Reading a nanobody interface, one substitution at a time

The target is a DUF2007 domain-containing protein from Bacteroidota, and the binder is a nanobody of 119 residues. Every structure here is a computer model, and every verdict on binding is a prediction drawn from such models; nothing has been measured. Residues are numbered sequentially along each chain shown.

Target sequence: MESDWQVVYSTDKEYIAEMIKALLEDNEMDAFIMNKKDSFYVTIGDIEIYVKRDDLLKAKLLINNSGFE
Starting design: EVQLVESGGGLVQPGGSLRLSCAASGFTVGNYLMSWVRQAPGKGLEWVSYILPRSDRANYADSVKGRFTISRDNSKNTLYLQMNSLRAEDTASYYCARVSLVLEAFDVWGQGTLVTVSS

The two are predicted to dock like this:
């Protein structure tokens, strides 16, 4: 119905989150990063990558199969 | 068996250029997320650049953006880093590495090649 954003991956490593976002976008999926560390005064916690609900399964499969042999 | 071998390092003056090569064996470099990382003397690892699998889409650390270009040649199974406008702070051992997103780690990397930028 509406665009509903779901967390597909969570990490404490910013470079991993950026790589995942780039990978998803290169495979024609909209994605964005939310750094939940910045929602508190002390930066602790996870960086989350969001995709649209309809892309969730495809995105999870793509991340888990990051080597393509 | 899986192997990465870097070459092309050396001594270069500030403002100069080098092209590093990374020959892969045991896997197809074009099918993997590949990265260059570096380690300056006495420092930790610093990510430099990555290139997406089956794509020319790449990204760079702010410190090298506009000066370095990552690429690969799938017919030679080789990854490259073109380094231009080199600065003293680029002095480091440079490693090519294969990224595993699931492990959140570099799961294959080589012995490195030393780049020294000095007058």
């Amino acid at each position: 119905m509406e665009s509903d954003w779901q967390v597909v991956y969570s990490t404490d490593k910013e470079y991993i989150a950026e790589m995942i976002k780039a990978l998803l976008e290169d495979n024609e999926m909209d994605a964005f990063i939310m750094n939940k560390k910045d929602s508190f005064y002390v930066t602790i916690g996870d960086i989350e990558i969001y995709v649209k609900r309809d892309d969730l399964l495809k995105a999870k499969l793509l991340i888990n199969n990051s080597g393509f042999e | 068996e899986v192997q990465l071998v870097e070459s092309g390092g050396g001594l270069v003056q500030p403002g100069g250029s080098l092209r590093l090569s990374c020959a892969a064996s045991g896997f197809t470099v074009g099918n993997y997320l590949m990265s260059w990382v570096r380690q300056a003397p006495g420092k930790g690892l610093e990510w430099v650049s990555y290139i997406l699998p089956r794509s020319d889409r790449a990204n760079y650390a702010d410190s090298v953006k506009g000066r370095f270009t990552i690429s690969r040649d799938n017919s030679k199974n080789t990854l490259y880093l073109q380094m231009n406008s080199l600065r003293a702070e680029d002095t480091a051992s440079y490693y090519c590495a294969r990224v595993s997103l699931v492990l959140e780690a570099f799961d294959v990397w080589g012995q490195g090649t030393l780049v020294t930028v000095s007058s």

The starting design sits mainly against the target's helices. In CDR2, the binder's Leu52 nestles against target Ala22, Leu23 and Asp26, while Arg57 forms a salt bridge with target Glu25. Tyr50 and Asn59 hydrogen-bond to target Glu18, and Ser55 to target Asp26. In CDR3, Leu101 reaches target Ile16, Met19, Ile20 and Ser66, and its backbone hydrogen-bonds to target Tyr9. Glu104 pairs with target Lys13, though target Asp12 lies close by. CDR1 adds Asn31 and Tyr32 near target Glu69.

1. What happens if the binder takes Thr28 to Ala in CDR1, with Leu52 to Tyr and Arg57 to Ile in CDR2? The modelled interface deteriorates sharply, and the starting design stays the best design so far. Thr28 has only a faint contact with target Glu69, but Leu52 and Arg57 both do real work, and the model finds no dependable placement for the variant. Losing the positive charge that faces target Glu25 may contribute, though three substitutions made together cannot be told apart.

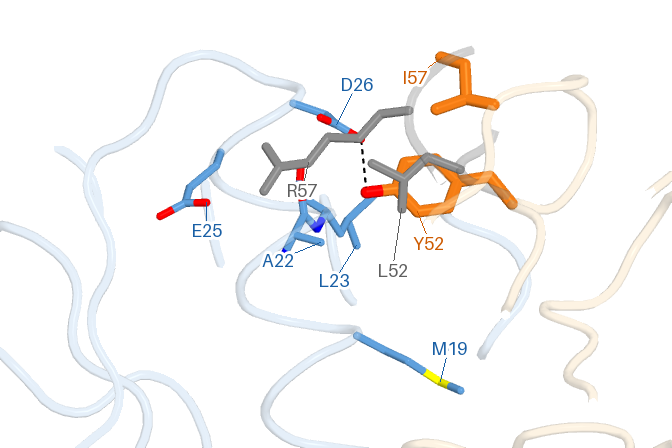
Close-up of Leu52 to Tyr and Arg57 to Ile, old side chains gray, new ones orange, and target Met19, Ala22, Leu23, Glu25 and Asp26 blue. The close-ups each come from a single predicted structure, whose polar contacts are dashed; the text goes by what most predictions agree on, which may be fewer bonds.

2. Can Val99 to His, in CDR3, hold its place against target Met19? The modelled interface improves, and this becomes the best design so far. His99 still rests on Met19. Elsewhere, binder Arg54 gains target Phe68 and Leu101 gains target Ile63, while Tyr50 gives up Ala22 and Leu101 gives up Ile16 and Met19. Contacts are traded rather than simply added, so they do not clearly explain the gain.

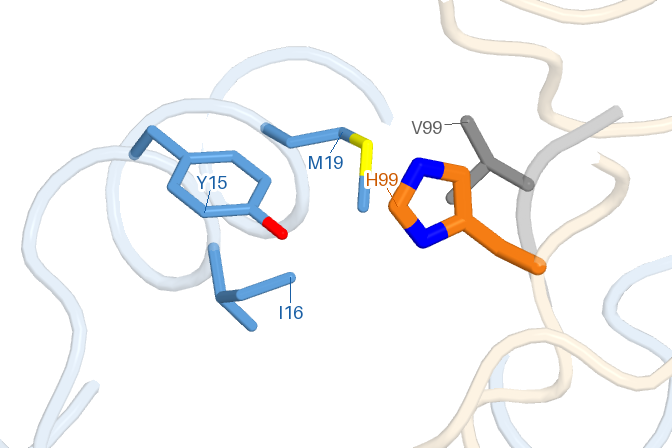
Close-up of Val99 to His, with target Tyr15, Ile16 and Met19.

3. Pro53 in CDR2 now touches target Leu23 and Phe68; would Ile, also greasy, serve as well? With Pro53 to Ile the modelled interface deteriorates, and the substitution is dropped. Ile53 meets target Ser66 instead, and binder Asn31 and Arg54 both lose Phe68 while Leu52 loses Leu23. Since both side chains are nonpolar, shape probably matters here more than greasiness.

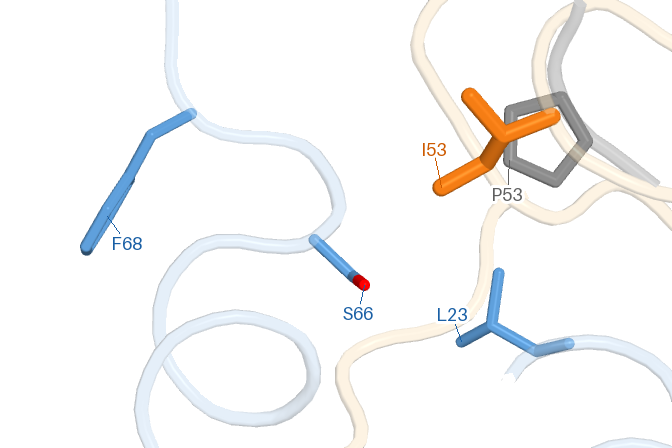
Close-up of Pro53 to Ile, with target Leu23, Ser66 and Phe68.

4. Asn59 in CDR2 hydrogen-bonds to target Glu18, so what does Asn59 to Arg do, putting a positive charge near that acid? The modelled interface deteriorates severely, and Asn59 stays. No reliable pose emerges, so any new contact with Glu18 is unknown. Opposite charges should attract, but Arg is much larger than Asn, and its bulk may not fit.

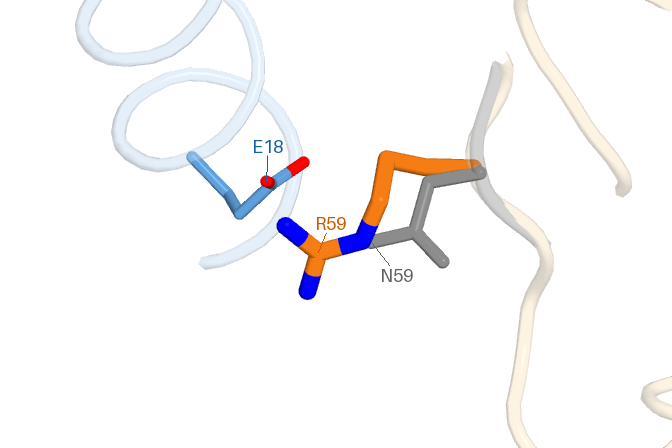
Close-up of Asn59 to Arg, the variant laid onto the earlier design's pose, with target Glu18.

5. How does the interface respond to Leu52 to Pro in CDR2? It deteriorates sharply in the model, and the best design so far is unchanged. Leu52 lies against target Ala22, Leu23 and Asp26; with Pro, the binder no longer has a trustworthy position. Pro is smaller, and perhaps fills this spot less well.

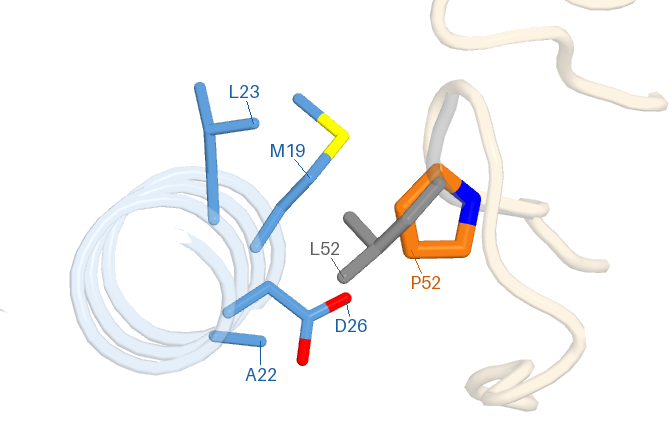
Close-up of Leu52 to Pro, the variant laid onto the earlier design's pose, with target Met19, Ala22, Leu23 and Asp26.

6. Leu101 in CDR3 sits among target Tyr9, Ile20, Ile63 and Ser66, its backbone hydrogen-bonded to Tyr9 and Ser66. What if it goes from Leu to Gln? The modelled interface deteriorates greatly, and Leu101 is kept. Gln101 loses all those partners and touches target Phe68 instead. The binder's Tyr50 side chain gains hydrogen bonds to the backbone of target Glu18 and Met19, yet Leu52 and Pro53 both lose Leu23. A polar side chain is probably a poor match for this largely greasy pocket.

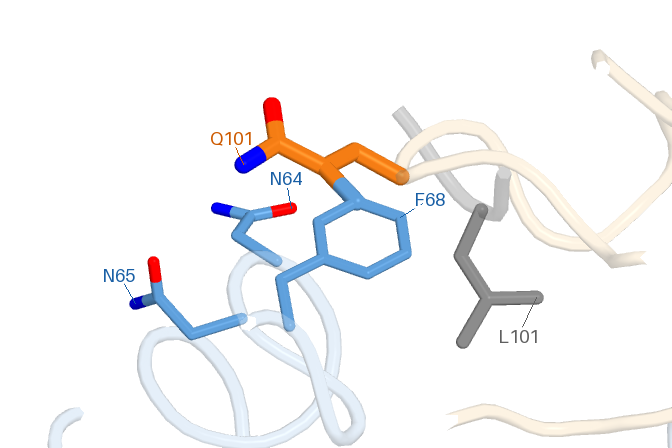
Close-up of Leu101 to Gln, the old binder laid onto the new pose, with target Asn64, Asn65 and Phe68.

7. By now Glu104, late in CDR3, only grazes target Tyr9. Does Glu104 to Pro matter? The modelled interface deteriorates markedly, and Glu104 remains. Pro104 does find target Ile16, but neighboring Leu101 loses its backbone hydrogen bond to Tyr9 and its contacts with Ile20 and Ile63. Binder Arg57 also ends up near target Lys21, like charge facing like. The harm seems to lie in this wider shift rather than in position 104's own slight contact.

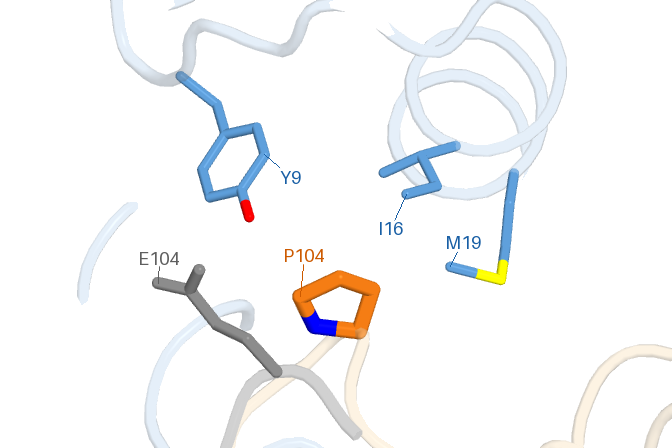
Close-up of Glu104 to Pro, the old binder laid onto the new pose, with target Tyr9, Ile16 and Met19.

8. What follows from Thr28 to Gln and Tyr32 to Ile in CDR1, together with Ser55 to Ile in CDR2? A steep decline: the modelled interface deteriorates, and none of the three is carried forward. Thr28 has no steady partner, but Tyr32 covers target Gly67 and Glu69, and Ser55 hydrogen-bonds to target Asp26. The variant has no convincing pose. Ile cannot replace Ser55's hydrogen bond, which may be part of the trouble, but the substitutions are not separated.

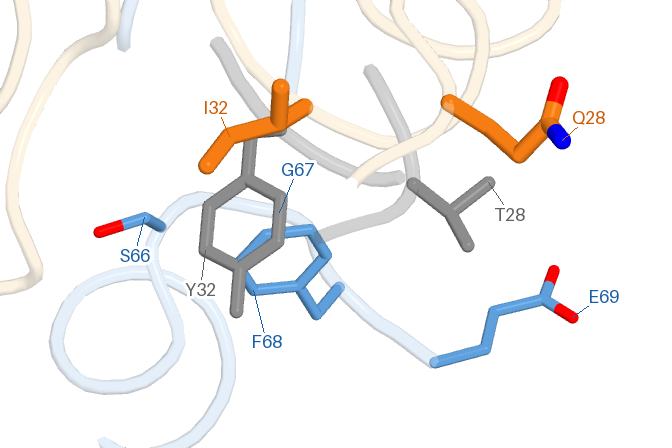
Close-up of Tyr32 to Ile and Thr28 to Gln, with target Ser66, Gly67, Phe68 and Glu69.

9. Consider Thr28 to Phe, Tyr50 to Gly and Leu101 to Phe at once: do two new aromatic rings make up for one removed? The modelled interface deteriorates heavily, and the best design so far stands. Tyr50 rests on target Met19, and Gly has no side chain to do that; Leu101 is the residue set among Tyr9, Ile20, Ile63 and Ser66. The model cannot settle the variant, and no single substitution can be blamed.

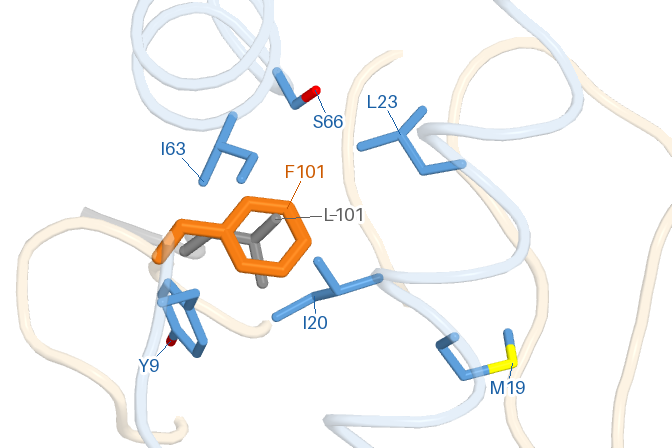
Close-up of Leu101 to Phe, with target Tyr9, Met19, Ile20, Leu23, Ile63 and Ser66.

10. Val102 in CDR3 lies against target Asn64. Is anything lost by trimming Val102 to Ala? The modelled interface improves, and Ala102 joins the best design so far. Ala still touches Asn64, and no other contact changes. A smaller, less greasy side chain may sit more easily beside a polar Asn, though the contacts themselves hardly show why.

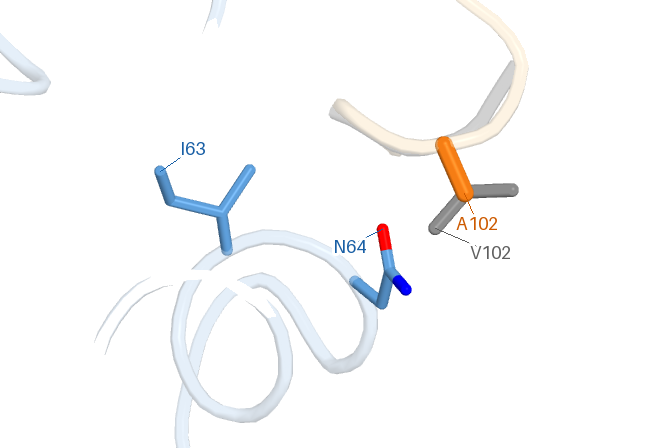
Close-up of Val102 to Ala, with target Ile63 and Asn64.

11. What do Arg54 to Lys and Arg57 to Asn in CDR2 do when combined with Ala102 to Pro in CDR3? The modelled interface deteriorates, and all three are set aside. Lys54 loses target Phe68. Arg57 had bridged target Glu25 and Asp26 and covered Ala22; Asn57 keeps only a hydrogen bond to Asp26. Pro102 leaves Asn64 for a glancing touch on Tyr9, and Leu101 loses its backbone bond to Tyr9. Giving up a positive charge beside two acids is a likely cost, but the trial does not isolate it.

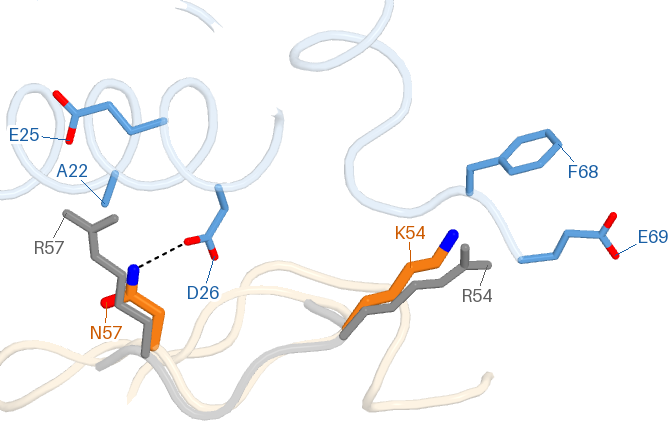
Close-up of Arg57 to Asn and Arg54 to Lys, with target Ala22, Glu25, Asp26, Phe68 and Glu69.

12. Ser100 in CDR3 makes only slight contact with target Ser66. Does Ser100 to Asn, polar for polar, pass unnoticed? No: the modelled interface deteriorates sharply, and Ser100 stays. The variant gets no dependable pose, and so small a starting contact does not explain so large a drop.

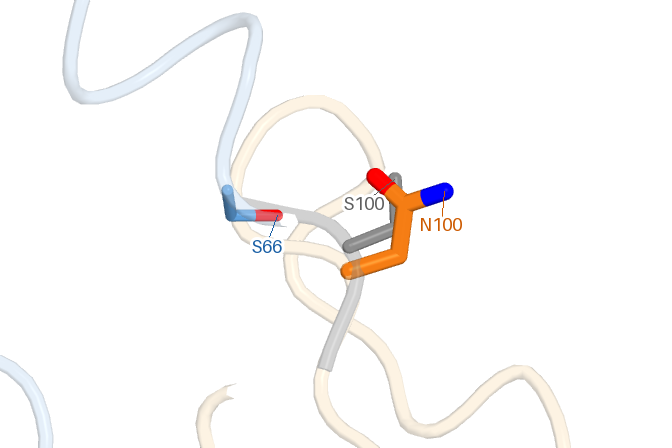
Close-up of Ser100 to Asn, with target Ser66.

13. Leu52 to Tyr has appeared in company; what does it do alone? The modelled interface deteriorates severely, and Leu52 is retained. Its neighbors are still target Ala22, Leu23 and Asp26, and again the model offers no firm placement. This substitution is therefore damaging by itself, and the larger, partly polar ring probably does not fit where Leu does.

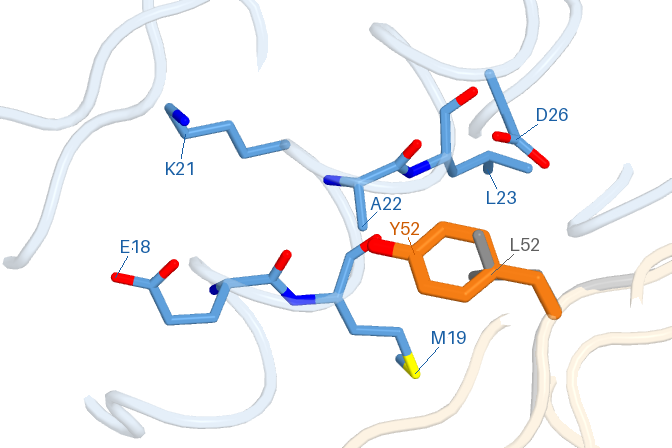
Close-up of Leu52 to Tyr, the variant laid onto the earlier design's pose, with target Glu18, Met19, Lys21, Ala22, Leu23 and Asp26.

14. Would Ser55 to Tyr, in CDR2, strengthen the grip on target Asp26? The modelled interface deteriorates greatly, and Ser55 is kept. Tyr55 still lies against Asp26, but the hydrogen bond is gone. A small polar side chain seems to suit this acid better than a bulky ring.

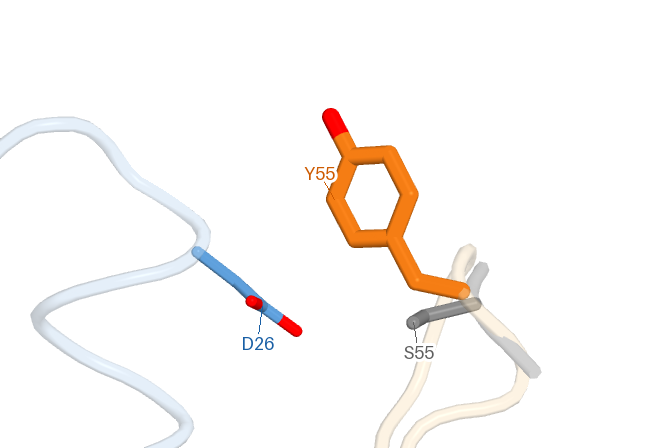
Close-up of Ser55 to Tyr, with target Asp26.

15. Gly30 in CDR1 has no steady contact with the target. Is Gly30 to Asp therefore harmless? The modelled interface deteriorates, though less drastically than in the trial before, and Gly30 remains. Asp30 has no steady contact either, so the contacts leave this result unexplained.

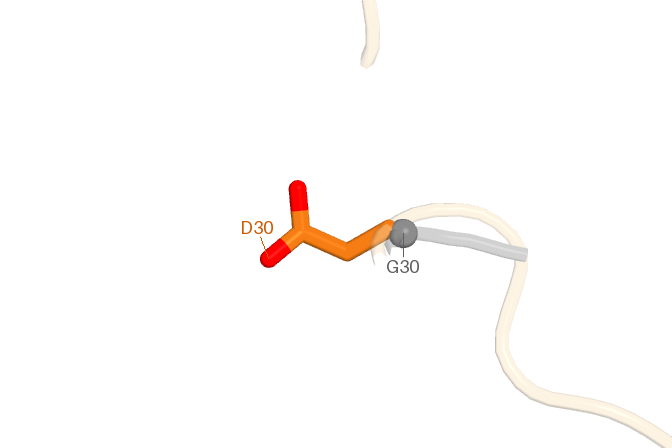
Close-up of Gly30 to Asp, with no target residue near enough to be drawn.

16. Now Ser100 to Asn returns, alongside Ala58 to Ser in CDR2 and Ala102 to His in CDR3. How does the trio fare? The modelled interface improves, and all three enter the best design so far. Position 58 has no steady target contact before or after. Asn100 lightly meets target Asn64 and Ser66, and His102 keeps the contact with Asn64. Because Ser100 to Asn alone was harmful, at least one partner appears to offset it; which one is unknown.

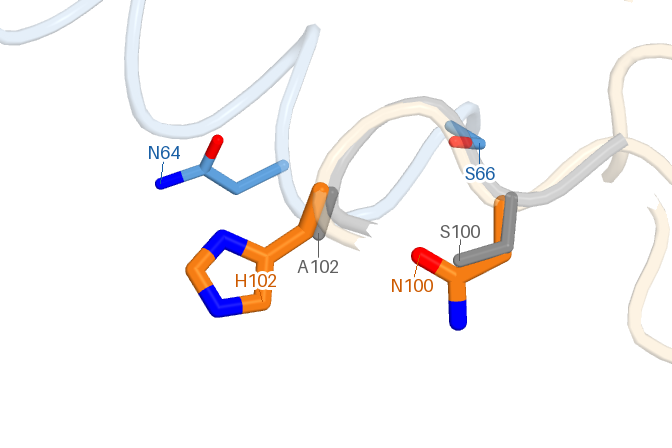
Close-up of Ala102 to His and Ser100 to Asn, with target Asn64 and Ser66.

17. Leu101 to Phe has been seen only in a group; does it succeed alone? The modelled interface deteriorates sharply, and Leu101 stays. Leu101 touches target Tyr9, Ile16, Ile20 and Ile63, and its backbone hydrogen-bonds to Tyr9 and Ser66. With Phe no reliable pose remains. Phe is greasy too, so its larger ring is the likelier problem.

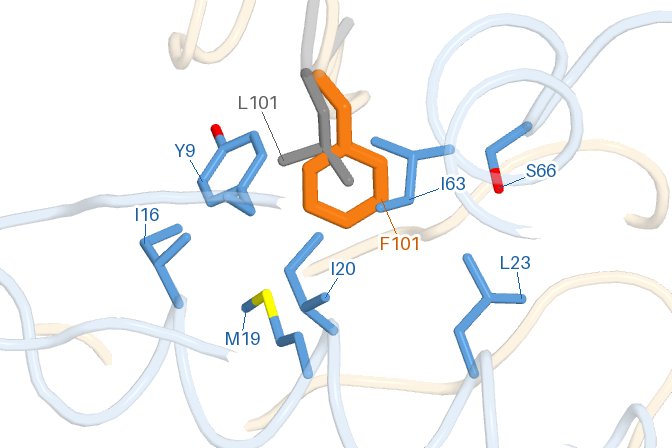
Close-up of Leu101 to Phe, with target Tyr9, Ile16, Met19, Ile20, Leu23, Ile63 and Ser66.

The overall best is the design from trial 16. It differs from the start by Ala58 to Ser, Val99 to His, Ser100 to Asn and Val102 to His, and its modelled interface is far better than the starting one.

Final design: EVQLVESGGGLVQPGGSLRLSCAASGFTVGNYLMSWVRQAPGKGLEWVSYILPRSDRSNYADSVKGRFTISRDNSKNTLYLQMNSLRAEDTASYYCARHNLHLEAFDVWGQGTLVTVSS

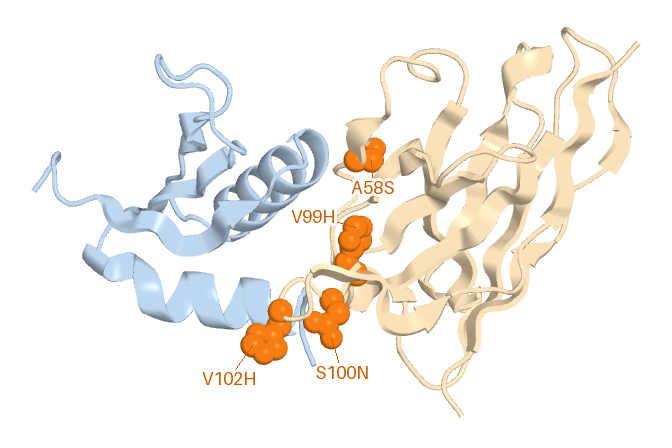
The whole final complex, target pale blue and binder pale orange, with the side chains that differ from the start as orange spheres.

What does this target want from a binder? The predictions favor two greasy anchors, both Leu. Leu52 serves target Ala22, Leu23 and Asp26, where neither Pro nor Tyr works. Leu101 serves Tyr9, Ile16, Ile20 and Ile63, where neither polar Gln nor bulky Phe works. Around them, small polar residues suit the acids: Ser55 for Asp26 and Asn59 for Glu18, with large replacements best avoided. Arg57 suits Glu25 and Asp26 by charge, though it was only ever changed in company. Pro53 is preferred to Ile near Leu23 and Phe68. His99 is favored over Val beside Met19. Next to Asn64, Ala102 improves on Val, and His102 belongs to the best combination, while Pro102 appears only in a weaker one. Asn100 is favored only with its partners. Finally, the predictions advise caution even where contact is slight or absent, as at Gly30 and Glu104.